# A minibinder against a Nudix hydrolase domain

One leucine on a strand of the target is held in two ways: a phenylalanine of the binder packs against it, and a tyrosine hydrogen-bonds to its backbone. The target is a Nudix hydrolase domain-containing protein from Pseudomonadota, and the binder is a helical protein of 86 residues. Every structure and binding effect here is computed, and none is measured.

Target sequence: MAERDDGARCDADWIRRRFLTDPEIDPVREDDAQHVGLRPAAVLVPLVARLGDVTVLLTRRTDHLHHHPGQISFPGGRVEETDVSSVMTALRETEEEIGLPPDKVELLGELPEYVTGTGFRITPVVGLVHPPFELKLDTFEVAEAFEVPLSYFLDPANHQRHSREYQGRMRQYYAMPYAGHFIWGATAGMLVSLYRYLVHK

Starting binder: MKRRSKSSPYFKALRVIRRIIEERGLKELEEEYRKISQNLDPEEILVEMFYRAKEEIPGFTEEFIEDLREKASPEEFEEVLKALGL

Folding the sequences together gives this model.
């Protein structure tokens, strides 16, 4: 729940305190994913500290890309040999993709690793993003950057479970449609992890 | 053995430090964390914050070690102590 029952807002201070609790949560897993040689990746989970509200900053891939065209995702990418940590990967890829300066990001911690059905092991790095900032999209790869109120993702009524047949198997996945954006798959799974982390007692 | 999601041991240690700082209302140290955390590796942030907190908080090292021992696995605990030169 984005607002507590007493009407208090889920602001940046509340989020900081929740990350200090350090709960053990179960990772969200994709059905029957089995992979040899998982490739490490990292994403930034950017929680933007807007006046009065916290939002989640997301991207949409261009429709021309070979992999995952039009998909909603966190900024991020594969770990490169020169990255000293998943944090470096997340911040470097975010700056490359959307121009968000790393010095606008206050690091809070990591969520459980997410293993995709496509052979990636993703480390979600959570950070508070402090306005003002100006984005500069790599428009060849990123069609759009947009913000969704954190309250939407913290309401479990918005966590839809979907099933589809893929490669001869039924696979379940999370979906969280918002304002014409269909947020699903790994992105939705990591948002469920964020929810569990923030509202765990 | 069941795979569990891992936090970086350095983030675990940083959470211990931040909790100690918050409990004491040391707003200047909280602001130092925000500045130091900009674009630094978690290990580097940990070293900086540990020694700044040690300088400001009597008995900090002992409290940190006690709290970390309760929160971290033995392997994580050893890794953090090694990073801090303890």

That leucine is the target's Leu107, and its binder partners are Phe11 on helix 1 and Tyr33 on helix 2. Nearby, the binder's Arg15 forms a salt bridge with the target's Asp22. Each design below changes the binder and is compared with the reference, the best design so far.

## Helix 1 and the N-terminal loop

What follows from changing Val16 to Ile and Glu22 to Ala, both in helix 1?

Prediction: the complex is about as stable as before, and the reference stays. Neither side chain at position 16 makes steady contact. Glu22 lies against the target's Arg17, whereas Ala22 only grazes the target's Leu20, so the glutamate seems dispensable.

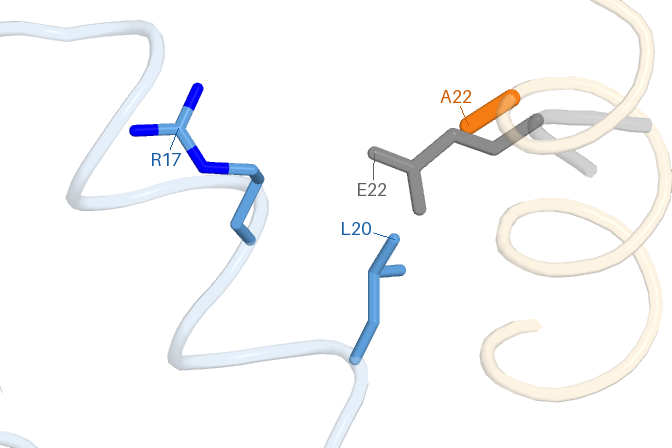
Glu22 to Ala near the target's Arg17 and Leu20, with the old side chain gray, the new one orange and target residues blue. Dashes in these pictures mark polar contacts in a single prediction; the discussion ignores those that don't recur across predictions.

How about Arg3 to Lys in the N-terminal loop, with Ser7 to Thr in helix 1?

Prediction: stability hardly moves, and neither change is kept. Lys3 loses Arg3's proximity to the target's like-charged Arg121. Ser7 only brushes the target's Glu110, while Thr7 hydrogen-bonds to it and packs against the target's Val87. These attractive-looking contacts bring no net gain.

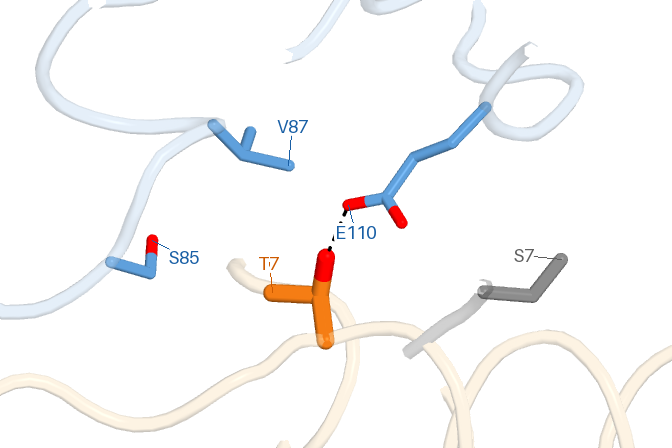
Ser7 to Thr near the target's Ser85, Val87 and Glu110, with the old binder overlaid on the new pose.

Does Met1 to Arg, at the tip of the chain, matter?

Prediction: it neither stabilizes nor destabilizes the complex, so Met1 remains. Neither residue touches the target steadily, leaving the added charge without a partner.

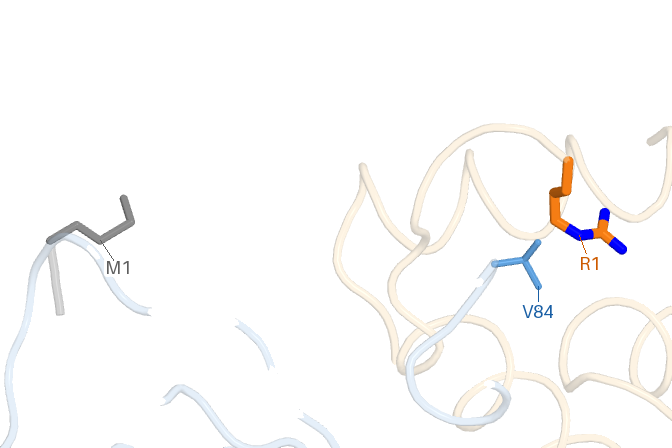
Met1 to Arg near the target's Val84, with the old binder overlaid on the new pose.

## Where helices 1 and 2 meet the target

What happens with Arg18 to Trp in helix 1 and Ser37 to Phe in helix 2?

Prediction: the complex is strongly destabilized, and the pair is discarded. In the reference, Arg18 packs against the target's Leu20 and forms a salt bridge with its Glu106, while Ser37 skims the target strand from Val105 to Leu107. The new design has no reliable pose from which to read contacts. There may be too little room for the aromatic rings, but neither can be blamed individually.

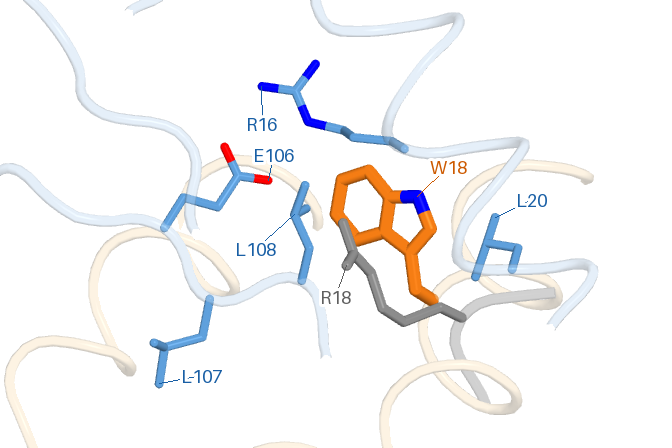
Arg18 to Trp with the target's Arg16, Leu20, Glu106, Leu107 and Leu108.

And Arg34 to Ile together with Gln38 to Arg, both in helix 2?

Prediction: this pair stabilizes the complex and becomes the reference. Ile34 keeps the packing against the target's Glu106 without placing a positive charge beside its Arg16. Arg38, like the glutamine, lies against the target's Asp103, but also reaches its His130 with packing and a hydrogen bond. Moving the positive charge from a basic neighbour toward an acidic one plausibly helps, though the credit belongs to the pair.

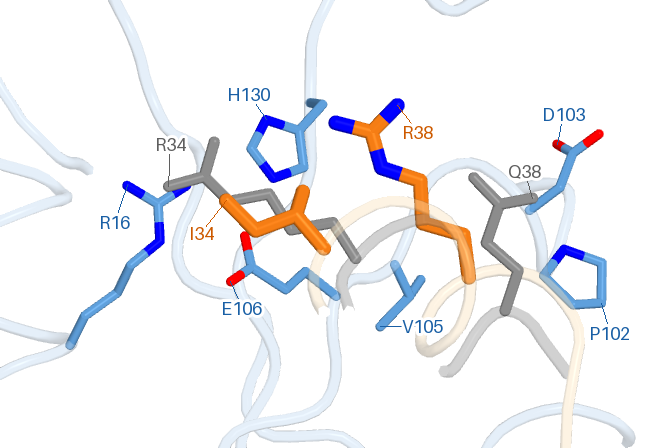
Gln38 to Arg and Arg34 to Ile, with target residues including Arg16, Asp103, Glu106 and His130.

What do Arg18 to Gln and Glu22 to Asp do in helix 1?

Prediction: stability is much the same, and the reference stands. Gln18 still packs against the target's Leu20, giving up both the salt bridge to its Glu106 and the like-charge approach to its Arg16. Those effects may cancel. Glu22 rests on the same leucine in this reference, but the shorter Asp22 makes no steady contact. The binder's Arg38 also loses its hydrogen bond to the target's His130.

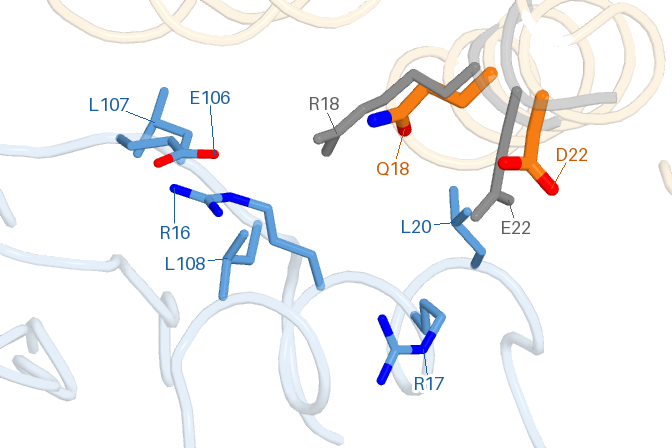
Arg18 to Gln and Glu22 to Asp, with target residues including Arg16, Arg17, Leu20 and Glu106.

Where does Glu22 to Val in helix 1, with Asn39 to Lys in helix 2, lead?

Prediction: to a more stable complex, which takes over as the reference. Val22 keeps the contact with the target's Leu20, a natural partner for a nonpolar side chain. Asn39 grazes the target's Asp103, while Lys39 has no steady partner, although its charge could suit that acidic neighbourhood.

Elsewhere, the binder's Ser5 gains a hydrogen bond to the target's Glu110. Arg38 trades its bond to the target's His130 for one to the Asp103 backbone, and packs against the target's Val105. The gain cannot be assigned to either change alone.

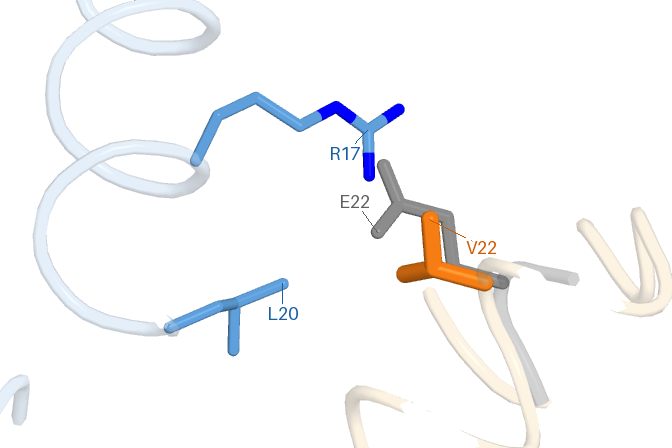
Glu22 to Val near the target's Arg17 and Leu20.

## The N-terminal end of the binder

What is the effect of Ser8 to Ala, early in helix 1?

Prediction: the change stabilizes the complex and is carried into the reference. Both residues only brush the target's Glu110, so contacts do not explain it. Alanine favors a helix more than serine does, and may steady the turn leading to the binder's Phe11.

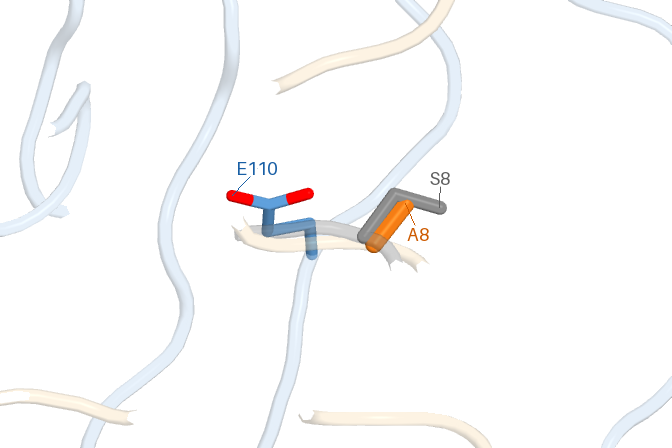
Ser8 to Ala beside the target's Glu110.

What if that position changes again, Ala8 to Gly?

Prediction: the complex is destabilized, so Ala8 stays. The faint contact with the target's Glu110 persists, but the binder's Ser5 loses its hydrogen bond to that glutamate, and Arg3 stops packing against the target's Arg121. Glycine's flexibility probably loosens the start of the helix and the loop before it.

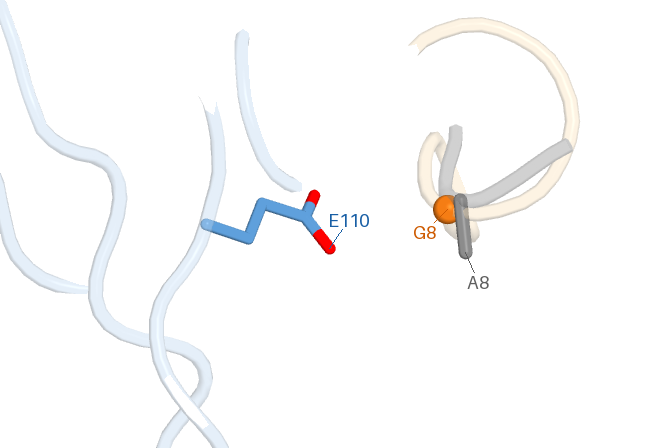
Ala8 to Gly beside the target's Glu110.

How does Ala8 to His fare alongside Arg3 to Gln in the loop?

Prediction: together they destabilize the complex and are dropped. Gln3 leaves the target's Arg121 and just grazes its Glu113, while His8 gains nothing at its Glu110. Farther away, the binder's Tyr33 and Asp41 lose hydrogen bonds to the target's Leu107 backbone and Ser85, respectively. New contacts from the binder's Ser37 and Leu40 apparently fail to compensate. Histidine's lower helix preference may contribute, but this design does not separate the changes.

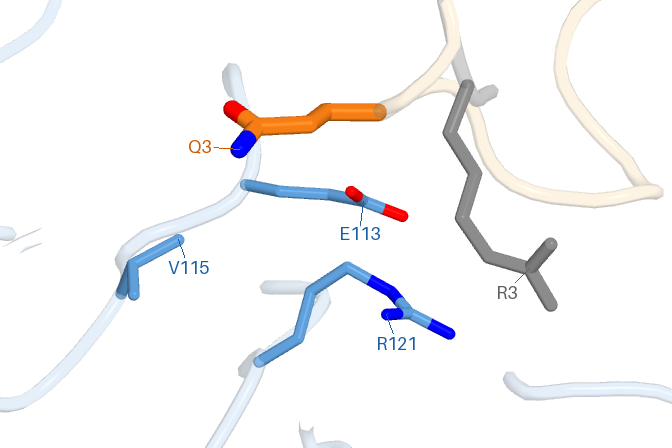
Arg3 to Gln near the target's Glu113, Val115 and Arg121.

What does Met1 to Arg do in the present reference?

Prediction: stability is again essentially unchanged, and the reference holds. Neither side chain finds a lasting partner on the target.

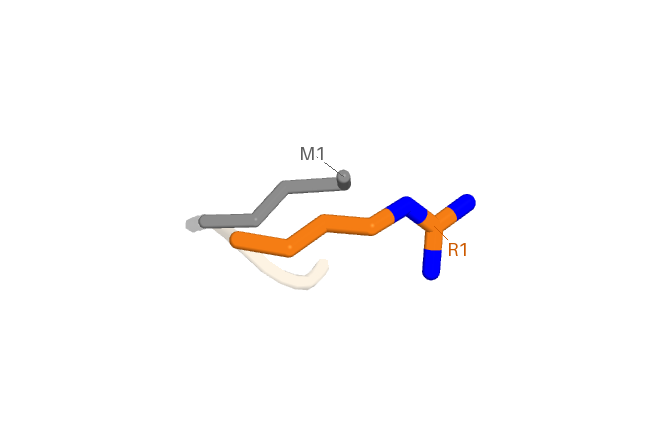
Met1 to Arg, with no target residue close enough to draw.

## Helix 2 and the surrounding positions

What comes of pairing Arg3 to Gln in the loop with Arg38 to Gln in helix 2?

Prediction: a destabilized complex, so both arginines stay. Gln3 still packs against the target's Arg121. Arg38 spans the target's Asp103, Val105, Glu106 and His130, but Gln38 touches only Asp103 and loses the backbone hydrogen bond. The binder's Glu30 also loses a salt bridge to the target's Arg17, while Arg18 regains one with the target's Glu106. The shorter reach at position 38 is a likely cause, though Gln3 may share the blame.

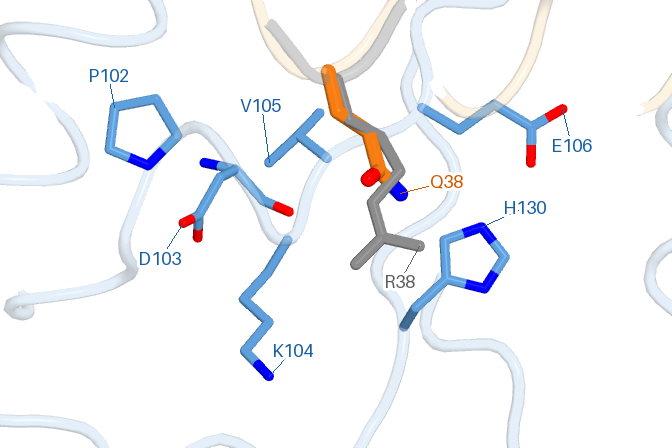
Arg38 to Gln beside the target's Pro102 to Glu106 stretch and His130.

Now Ile34 to Lys in helix 2, with Ile45 to Leu in helix 3?

Prediction: these changes destabilize the complex and are not kept. Lys34 packs against the target's Arg16 and Glu106 as isoleucine does, but restores a positive charge beside that arginine. Repulsion would fit the earlier result with Arg34. However, Leu45 also loses Ile45's light touch on the target's Leu107, so the cause remains uncertain.

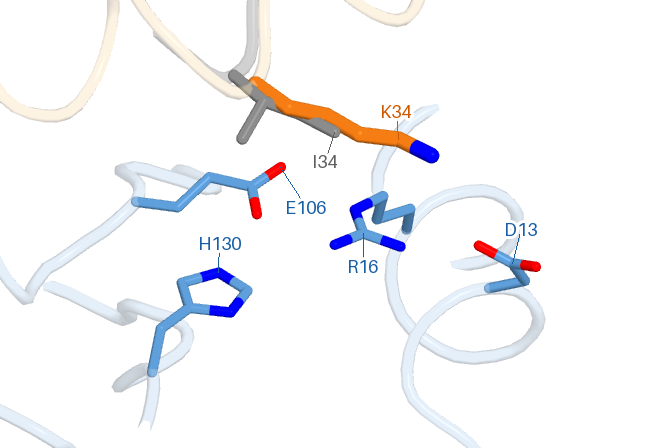
Ile34 to Lys with the target's Asp13, Arg16, Glu106 and His130.

What about Lys2 to Arg in the loop, combined with Ala8 to Gly?

Prediction: the pair destabilizes the complex, leaving the reference in place. Neither residue at position 2 holds a target contact, and Gly8 still just brushes the target's Glu110. The binder's Arg3 packing and Ser5 hydrogen bond disappear as they do with glycine alone, so glycine probably accounts for the loss.

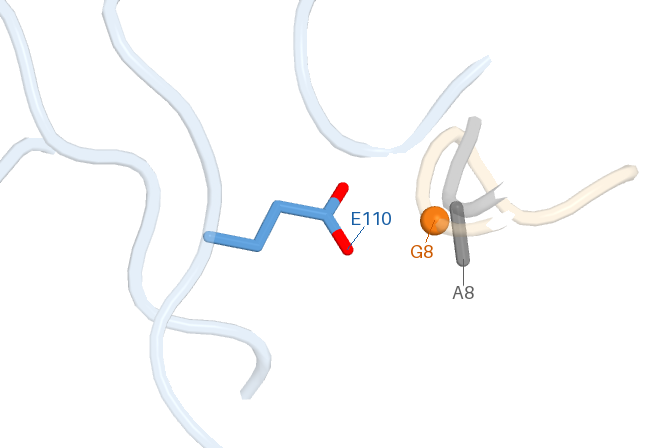
Ala8 to Gly next to the target's Glu110.

Does Pro74 to Glu, in helix 5, make a difference?

Prediction: the complex is neither more nor less stable, and Pro74 is retained. Neither residue has a steady target contact, which likely explains the tolerance.

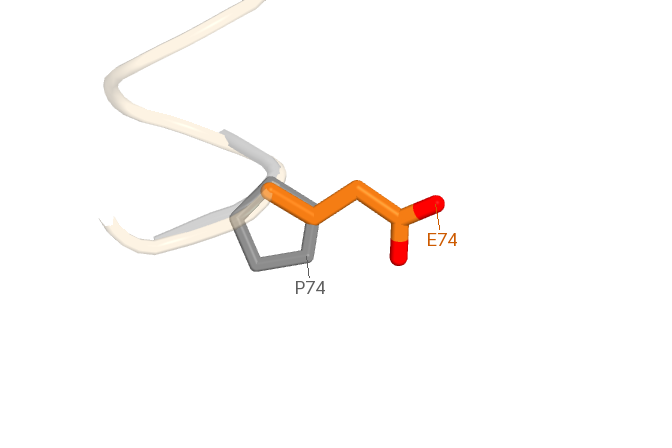
Pro74 to Glu, with no target residue near enough to show.

What does Ser5 to Thr do in the N-terminal loop?

Prediction: it destabilizes the complex, so serine stays. Ser5 hydrogen-bonds to the target's Glu110, whereas Thr5 makes no steady contact despite having a hydroxyl too. The binder's Arg3 leaves the target's Arg121, and a new salt bridge from Lys6 to the target's Glu113 does not offset the losses. Threonine's branched side chain may force the loop into another shape.

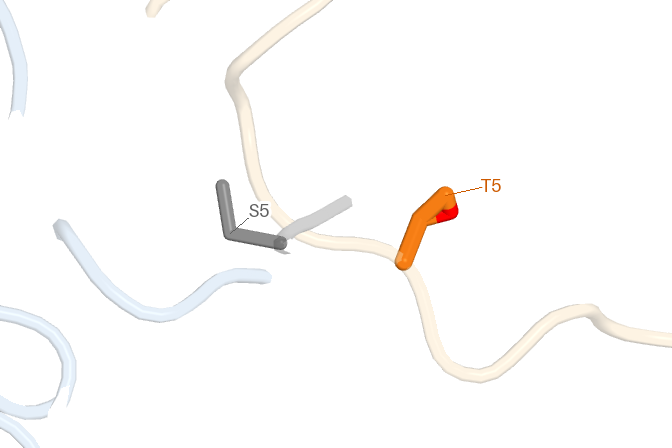
Ser5 to Thr, with the old binder overlaid on the new pose and no target residue close enough to draw.

## What this target wants

The best design carries Ser8 to Ala, Glu22 to Val, Arg34 to Ile, Gln38 to Arg and Asn39 to Lys. It is predicted to form a far more stable complex than the starting binder, with a confidently modelled interface.

Final binder: MKRRSKSAPYFKALRVIRRIIVERGLKELEEEYIKISRKLDPEEILVEMFYRAKEEIPGFTEEFIEDLREKASPEEFEEVLKALGL

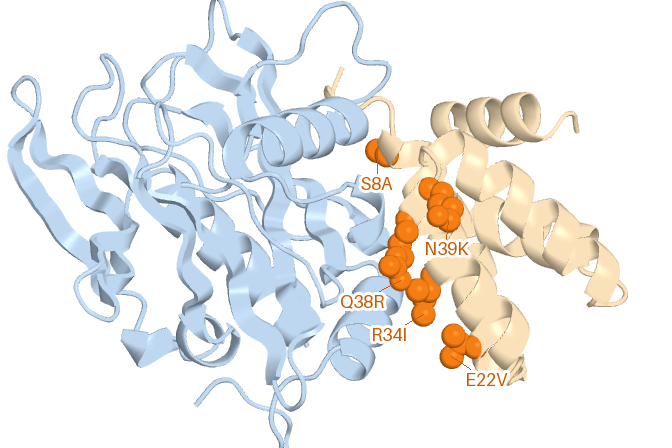
The whole final complex, with the target pale blue, the binder pale orange and side chains that differ from the start as orange spheres.

The modelled interface rests on the binder's Phe11, against the target's Val87 and Leu107 to Glu110, and on Tyr33, bonded to the target's Leu107 backbone. The binder's Arg15 and Glu30 pair with the target's Asp22 and Arg17, while its Arg19, Asp41 and Pro42 meet the target's Leu20, Ser85 and Val87, respectively. These positions are never varied, so their importance is inferred from contacts.

The predictions favor serine at binder position 5, to reach the target's Glu110, and helix-forming alanine at 8. From paired changes, they also favor valine at 22 against the target's Leu20, with lysine at 39, and an uncharged, nonpolar side chain at 34 beside the target's Arg16, with a long arginine at 38 reaching the target's Asp103 and His130. They disfavor threonine at 5, glycine at 8, probably a positive charge at 34, and above all bulky aromatics at 18 and 37 together.